The target was a transcriptional regulator from Mammaliicoccus sciuri, a SarA/SarZ/Rot-like helix-turn-helix domain-containing protein.

Target sequence: MNLKQIKNYLDYMEKIEKEILKEFGIDLNDLKIILIISNNNNTISKVEAYKHSNLKVSAFNIHVKKLYKLGYIHKERDVVDERTLILSTNQKLVNKIEERFNLIKRL

Starting nanobody, numbered sequentially along the chain: EVQLQASGGGLVQAGGSLRLSCAASRSIAGAFGLGWYRQAPGKQRELVASIIGNSLIDYPDSVKGRFAISRDNAENTVYLQMNSLKPEDTAVYYCNTELGPRRNFWGQGTQVTVSS

Co-folded model of the target and the binder:
Amino acid sequence: MNLKQIKNYLDYMEKIEKEILKEFGIDLNDLKIILIISNNNNTISKVEAYKHSNLKVSAFNIHVKKLYKLGYIHKERDVVDERTLILSTNQKLVNKIEERFNLIKRL
Amino acid sequence: EVQLQASGGGLVQAGGSLRLSCAASRSIAGAFGLGWYRQAPGKQRELVASIIGNSLIDYPDSVKGRFAISRDNAENTVYLQMNSLKPEDTAVYYCNTELGPRRNFWGQGTQVTVSS
Repeated sequence: MNLKQIKNYLDYMEKIEKEILKEFGIDLNDLKIILIISNNNNTISKVEAYKHSNLKVSAFNIHVKKLYKLGYIHKERDVVDERTLILSTNQKLVNKIEERFNLIKRL
Repeated sequence: EVQLQASGGGLVQAGGSLRLSCAASRSIAGAFGLGWYRQAPGKQRELVASIIGNSLIDYPDSVKGRFAISRDNAENTVYLQMNSLKPEDTAVYYCNTELGPRRNFWGQGTQVTVSS
């Protein structure tokens, strides 16, 4: 990969970041968390999502709180082990994000 | 368990307006989705307005610009303002709330009839 290709990739990521902020009110770390949950059959423990996030725990918790307040993820305690929090995606949101990305990809 | 009570339907002339209300028996704050659907006789139930998460609003083209969904979390109520009504809007209107994964609740319908 040459520097021109790297610049094009960075420009594309900036376009995505601006679009998801405008359309969904989220940043790239918010999106990363949504995708971690979605890629794990729309349900994952909070601990496992944190491990995949590569975020500091304080930043991860801030993003999870934001996403929960937006109604973009669900949090509930595991029925079997009540010390475990389970995160779930809002599939309607995921579908809208995919639609928007398909439009960006065509541009 | 959530009970939803829809109201505000009735008979209206084409070009008129109606406001539907859907009162929930518990909090709708943080819901995955709030929505209004309609079903005309012999047709499938179809979405007419939704709020995804707290504030992401979506309409099909058939009602865009004429219908407006809103919510009042303090009153646990979802609204549908319907303007410029057409005879084609005649249907039973149902409200829906999704509080989380696989936790969908439906209200009883309210009849909207638009005469020409």

All structures and changes in binding described here were computed, not measured in the laboratory.

The first round changed proline 101 to leucine in the nanobody's CDR3, and the variant scored below the starting design. Pro101 had rested against the target's His74, whereas leucine gave up that contact and only grazed the target's Thr43. The compact proline ring, which also restrains the backbone, may have suited this spot better than a longer, more mobile side chain. The starting design remained the template.

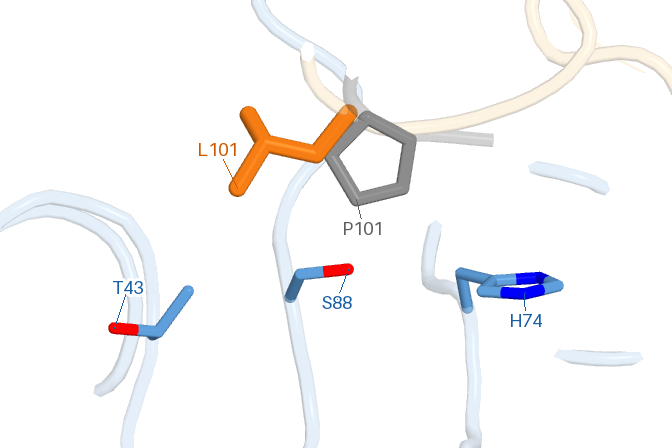
Proline 101 to leucine beside target Thr43, His74 and Ser88, with the old side chain in gray, the new one in orange and target residues in blue. Only one of the repeated predictions is pictured each time, with dashes for its possible hydrogen bonds; the description keeps to bonds found in a majority of the models.

In round 2, leucine 56 to isoleucine in CDR2 increased predicted affinity. Leucine had contacted the target's Phe24, and isoleucine lay against both Phe24 and Tyr72. Moving the branch closer to the backbone probably gave a better nonpolar fit to these two aromatic rings, even though the binder's Asn54 lost a hydrogen bond to the backbone of target Lys69. This variant became the template.

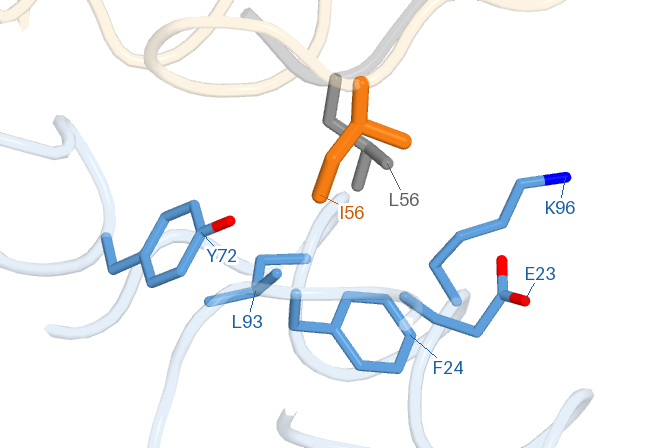
Leucine 56 to isoleucine, with target Phe24, Tyr72, Leu93 and Lys96.

Round 3 combined asparagine 54 to tyrosine in CDR2 with proline 101 to glutamine, a pair strongly disfavored by the calculation. In the template, Asn54 sat against the target's Leu70 and shared a backbone-to-backbone hydrogen bond with it, while Pro101 met the target's His74. The variant could not be placed reliably on the target, so its contacts were unknown and neither substitution could be singled out. Both were discarded.

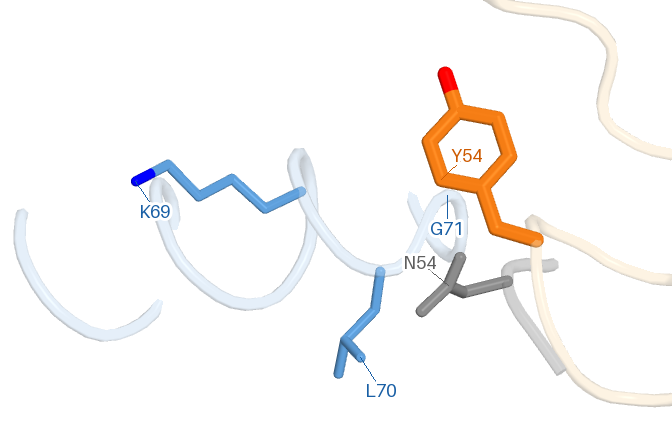
Asparagine 54 to tyrosine, with target Lys69, Leu70 and Gly71.

With proline 101 to histidine in round 4, predicted affinity decreased sharply. No dependable model of the complex emerged to show what replaced the proline's contact with target His74. Taken with the leucine result, this suggested that CDR3 needed the shape or rigidity of proline, which was retained.

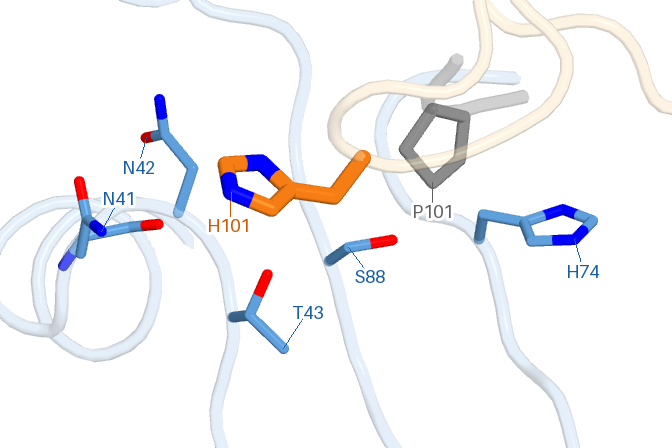
Proline 101 to histidine, with target Asn41, Asn42, Thr43, His74 and Ser88.

Round 5 changed phenylalanine 32 to tryptophan in CDR1 and scored below the template. Phe32 lay against the target's Gly71, Ile73, His74, Thr89 and Asn90, and its backbone formed a hydrogen bond with Asn90. Tryptophan preserved all of this and also reached target Ser88, while the binder's Arg102 gained a salt bridge to target Glu76. These added contacts did not explain the decline, although the larger ring may have fitted less comfortably. Phenylalanine stayed.

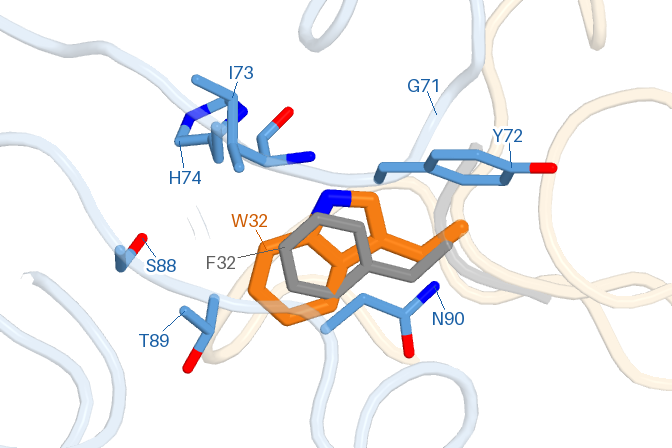
Phenylalanine 32 to tryptophan, with target Gly71 to His74 and Ser88 to Asn90.

Two CDR2 substitutions, glycine 53 to methionine and aspartate 58 to asparagine, were made in round 6, and together they scored far below the template. Gly53 had been in light contact with the target's Leu70, Gly71, Tyr72 and Asn90, and Asp58 had formed a salt bridge with its Lys96. The variant's position on the target was uncertain. Either added bulk at 53 or lost charge at 58 could have been responsible, and neither change was kept.

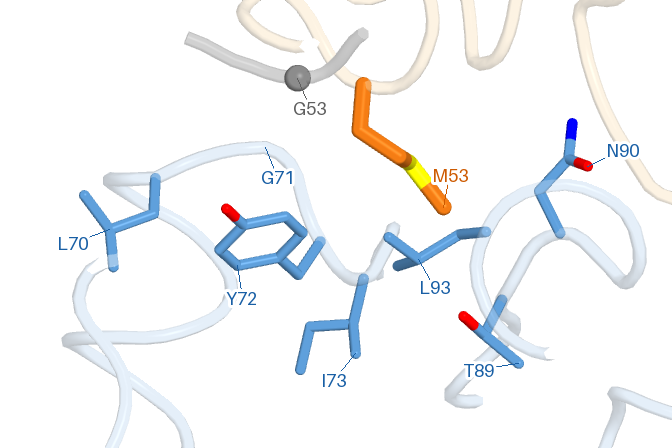
Glycine 53 to methionine, with target Leu70 to Ile73, Thr89, Asn90 and Leu93.

The calculation favored the substitution of round 7, glycine 30 to asparagine in CDR1. Glycine had only brushed the target's Tyr68, Lys69 and Gly71, but asparagine settled against Tyr68. Its flat amide side chain plausibly supplied contact surface that glycine lacked, while remaining polar enough to tolerate water. Asn30 joined Ile56 in the template.

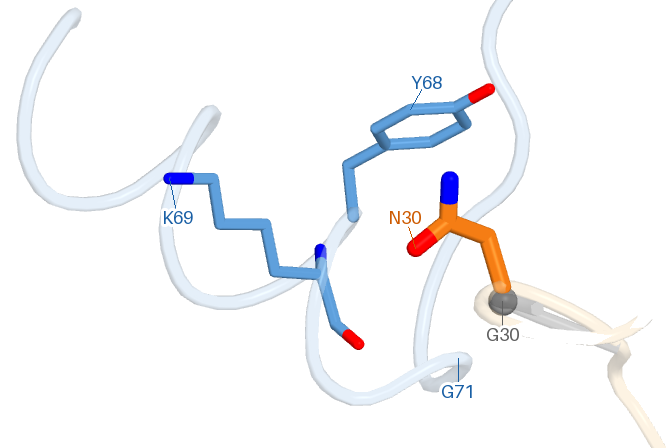
Glycine 30 to asparagine, with target Tyr68, Lys69 and Gly71.

Round 8 paired glycine 33 to phenylalanine in CDR1 with asparagine 54 to aspartate, and predicted affinity increased. Gly33 had made no consistent contact, whereas the new ring lay against the target's Lys92, whose long hydrocarbon stem can suit an aromatic partner. Asp54 kept the contact and backbone hydrogen bond that asparagine had made with target Leu70. The visible gain was at 33, but a negative charge at 54 might also have helped on this lysine-rich surface, so the credit could not be divided. Both substitutions entered the template.

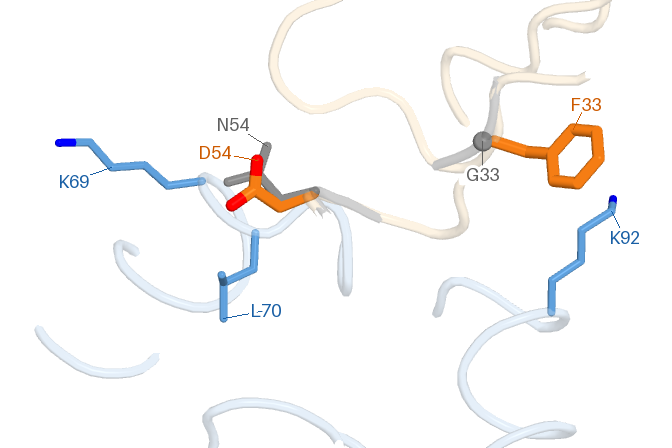
Asparagine 54 to aspartate and glycine 33 to phenylalanine, with target Lys69, Leu70 and Lys92.

Phenylalanine 32 to glutamate, in round 9, was heavily disfavored by the calculation. Glutamate still touched target Asn90 and kept the backbone hydrogen bond to it, but the contacts with Gly71, Ile73, His74 and Thr89 disappeared. The binder's Pro101 also lost a contact it had been making with target Ser88. A flexible, charged side chain was apparently a poor replacement for a broad nonpolar ring, and the template was left unchanged.

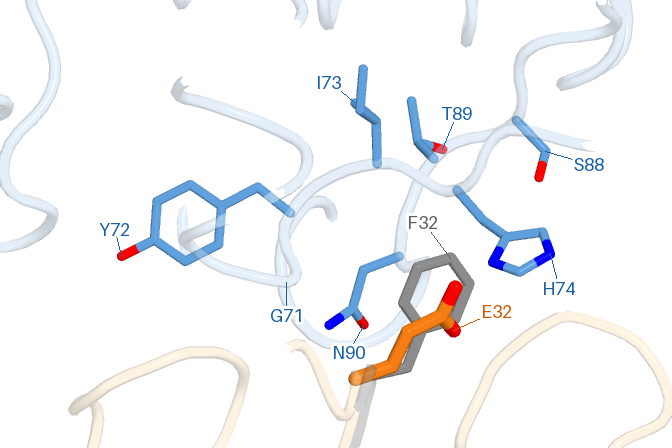
Phenylalanine 32 to glutamate, with target Gly71 to His74 and Ser88 to Asn90.

In round 10, glycine 53 to lysine produced a large decrease in predicted affinity and was rejected. The close approach of glycine to the target's Leu70, Gly71, Tyr72 and Asn90 gave way to a complex that could not be modelled with confidence. Because Asp58 was intact this time, a change at 53 was enough by itself to do the damage, perhaps for lack of room.

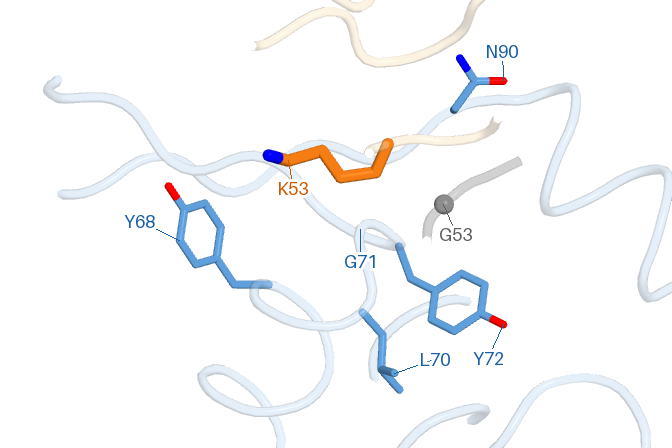
Glycine 53 to lysine, with target Tyr68, Leu70, Gly71, Tyr72 and Asn90.

Round 11 changed phenylalanine 33 to methionine, which scored below the template. Methionine still lay against the target's Lys92, and the binder's Asn30 even gained a hydrogen bond to the backbone of target Tyr68. The contacts alone therefore gave no reason for the drop, though a rigid aromatic face may have supported the lysine better than a flexible chain. Phe33 was kept.

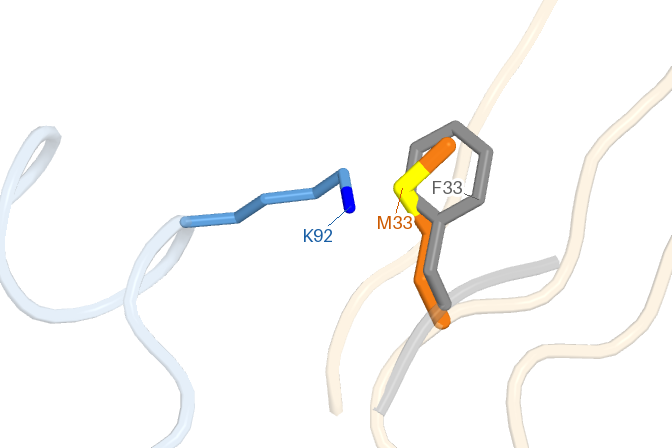
Phenylalanine 33 to methionine, with target Lys92.

Predicted affinity decreased steeply in round 12, with phenylalanine 32 to threonine. Of the ring's target partners, threonine held only Asn90, including the backbone hydrogen bond. A new hydrogen bond from the backbone of the binder's Leu99 to target His74 evidently did not compensate. Threonine was probably too short to span the site, and it was not adopted.

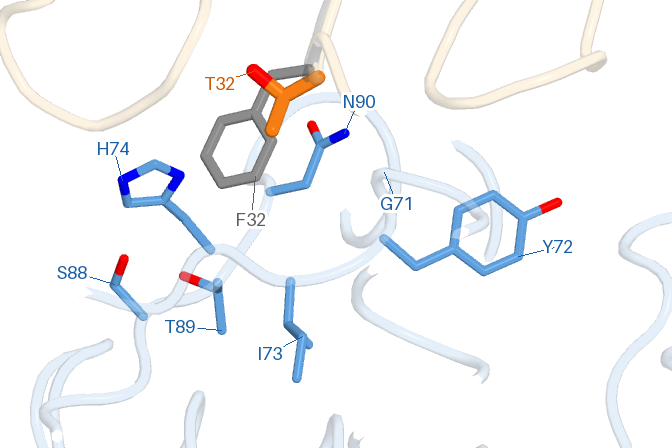
Phenylalanine 32 to threonine, with target Gly71 to His74 and Ser88 to Asn90.

The calculation disfavored phenylalanine 33 to isoleucine in round 13. Isoleucine remained in contact with the target's Lys92, but the salt bridge between that lysine and the binder's Glu98 was lost. Since methionine had also fallen short, nonpolar character alone seemed insufficient at 33, and the branched side chain may additionally have left the lysine poorly placed for Glu98. The template kept its phenylalanine.

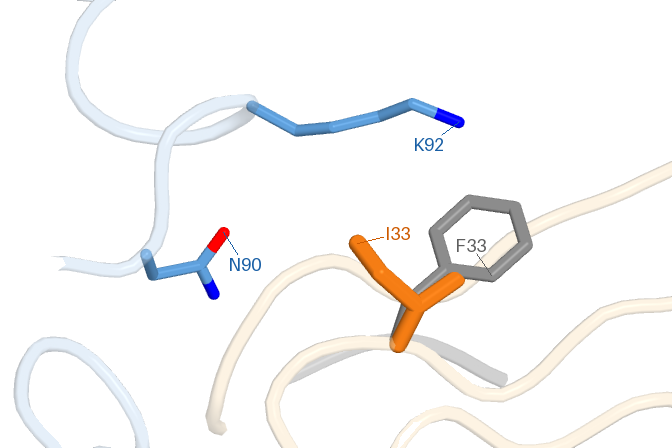
Phenylalanine 33 to isoleucine, with target Asn90 and Lys92.

Round 14, phenylalanine 32 to glycine, scored far below the template. Without a side chain, the residue merely skimmed the target's Gly71, His74 and Asn90 and no longer made the backbone hydrogen bond. The binder's Pro101 also came away from target His74, suggesting that the Phe32 ring helped to seat CDR3 as well as making its own contacts. The substitution was dropped.

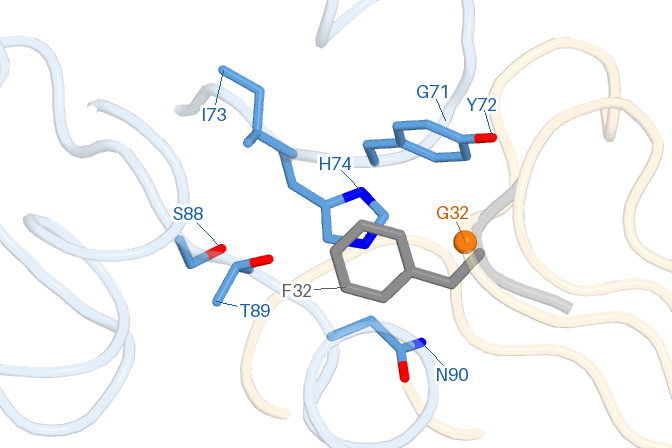
Phenylalanine 32 to glycine, with target Gly71 to His74 and Ser88 to Asn90.

In round 15, glycine 100 to arginine and arginine 103 to asparagine were introduced together in CDR3, and predicted affinity decreased. Both original residues had touched the target's His74 only lightly. Arg100 pressed against it more fully, but Asn103 made no lasting contact, and in CDR2 Ile52 lost its contact with target Lys96. The gain in one loop may have come at the expense of another, although the two substitutions could not be judged separately. Neither was carried forward.

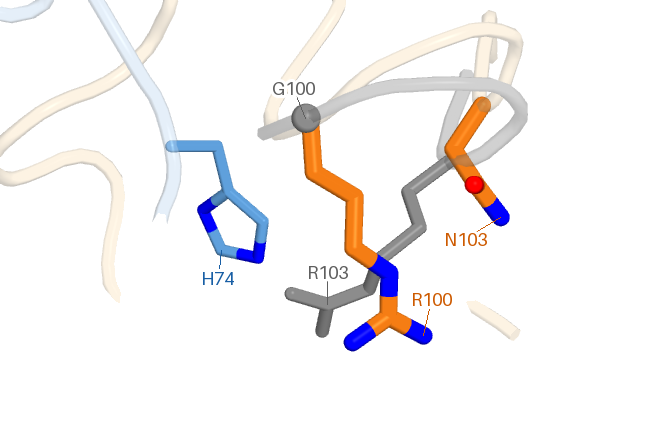
Glycine 100 to arginine and arginine 103 to asparagine, with target His74.

Glycine 53 to leucine followed in round 16 and was strongly disfavored by the calculation. As with lysine, no trustworthy arrangement on the target was found. Leucine carries no charge, so bulk or the loss of glycine's backbone freedom seemed a likelier common cause than electrostatic repulsion. Gly53 remained in the template.

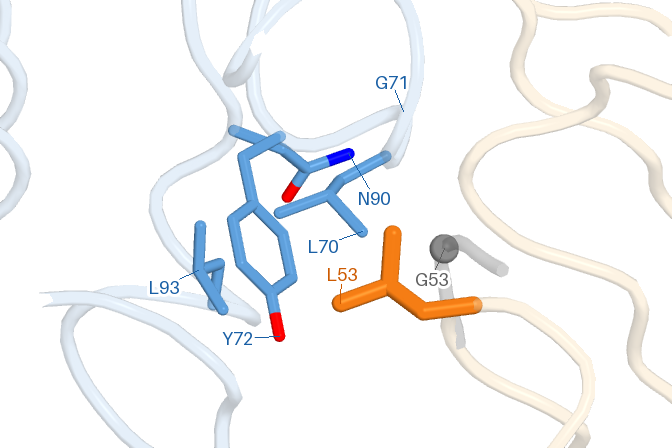
Glycine 53 to leucine, with target Leu70, Gly71, Tyr72, Asn90 and Leu93.

The round 17 variant, glycine 53 to histidine, scored far below the template and was set aside. Its binding geometry was again unresolved. A polar ring fared as poorly as charged and aliphatic chains, consistent with CDR2 passing too close to the target's Leu70, Gly71, Tyr72 and Asn90 to admit a large side chain.

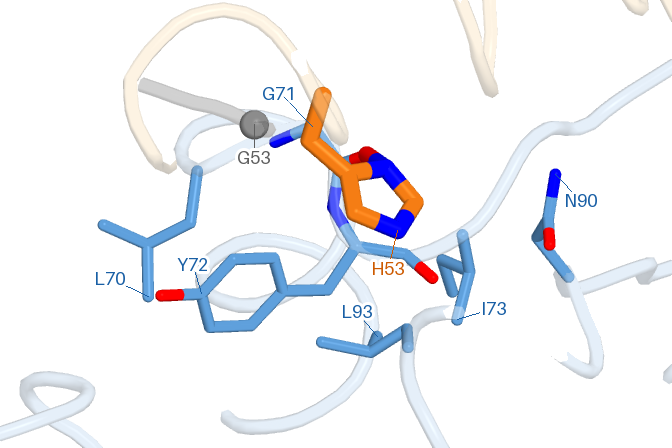
Glycine 53 to histidine, with target Leu70 to Ile73, Asn90 and Leu93.

Round 18 combined phenylalanine 32 to methionine with aspartate 54 to lysine, and predicted affinity decreased greatly. Met32 retained the target's His74 and Asn90, along with the backbone hydrogen bond, but lost Gly71, Ile73 and Thr89. Lys54 met target Leu70 just as aspartate had. The reduced contact at 32 matched earlier losses there, but the reversed charge at 54 could also have contributed. The template was not altered.

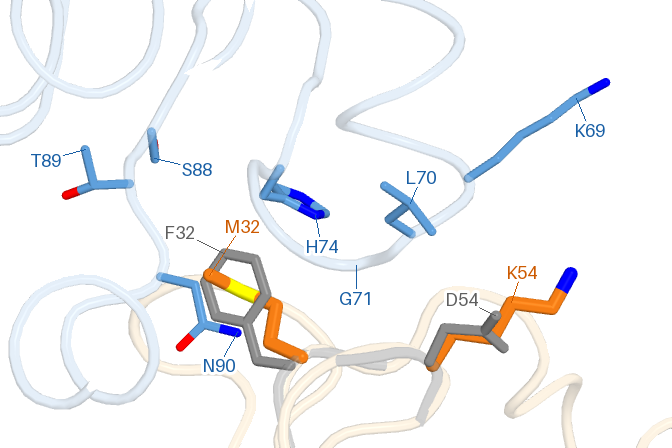
Phenylalanine 32 to methionine and aspartate 54 to lysine, with target Lys69 to Gly71, His74 and Ser88 to Asn90.

For round 19, asparagine 30 to glutamine was paired with phenylalanine 32 to serine, and the calculation strongly disfavored the result. Gln30 still rested on the target's Tyr68, whereas Ser32 kept only its contact and backbone hydrogen bond with target Asn90. The binder's Ile52 also lost contact with target Lys96. Removal of the ring was the more likely cause, given the similar result with threonine, but glutamine was never assessed alone. Both substitutions were rejected.

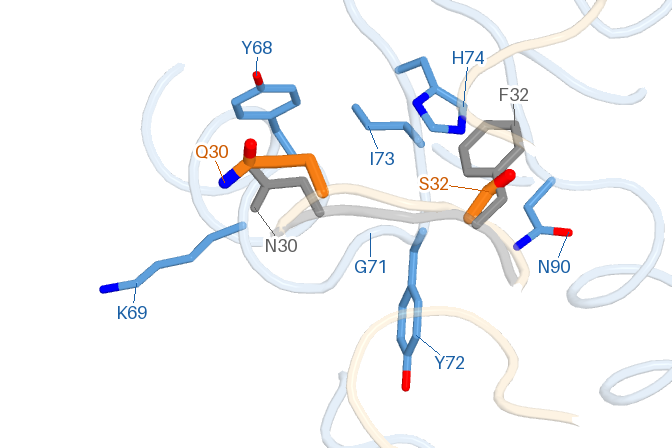
Phenylalanine 32 to serine and asparagine 30 to glutamine, with target Tyr68, Lys69, Gly71 to His74 and Asn90.

The best design overall was the template established in round 8, carrying leucine 56 to isoleucine, glycine 30 to asparagine, glycine 33 to phenylalanine and asparagine 54 to aspartate. It scored far above the starting nanobody, and its interface was predicted with confidence.

Final sequence: EVQLQASGGGLVQAGGSLRLSCAASRSIANAFFLGWYRQAPGKQRELVASIIGDSIIDYPDSVKGRFAISRDNAENTVYLQMNSLKPEDTAVYYCNTELGPRRNFWGQGTQVTVSS

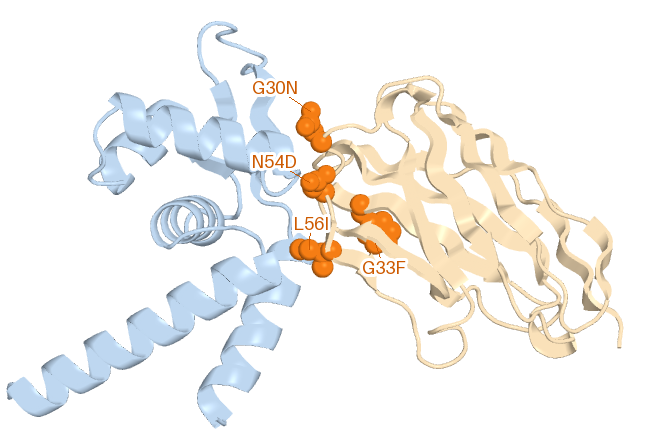
The whole final complex, with the target in pale blue, the binder in pale orange and the side chains that differ from the start as orange spheres.

For this target, the predictions favored a binder anchored by phenylalanine at 32, with its ring across the target's Gly71, Ile73, His74, Thr89 and Asn90 and its backbone hydrogen-bonded to Asn90. They also favored an aromatic ring at 33 against target Lys92, asparagine at 30 against Tyr68, isoleucine at 56 against Phe24 and Tyr72, and proline at 101 against His74 and Ser88. Aspartate at 54 held target Leu70, partly through its backbone, although the value of its charge was not isolated. The binder's Ile52 lay against target Lys92, Leu93 and Lys96, while its Asp58 and Glu98 formed salt bridges with Lys96 and Lys92, respectively. These three positions were never varied alone, so the case for a nonpolar residue at 52 and acidic ones at 58 and 98 rested mainly on the modelled contacts.

The changes to avoid, according to the calculation, were large side chains in place of Gly53, loss of Pro101, aliphatic replacements for Phe33, and any of the alternatives tried at 32, above all the nonaromatic ones.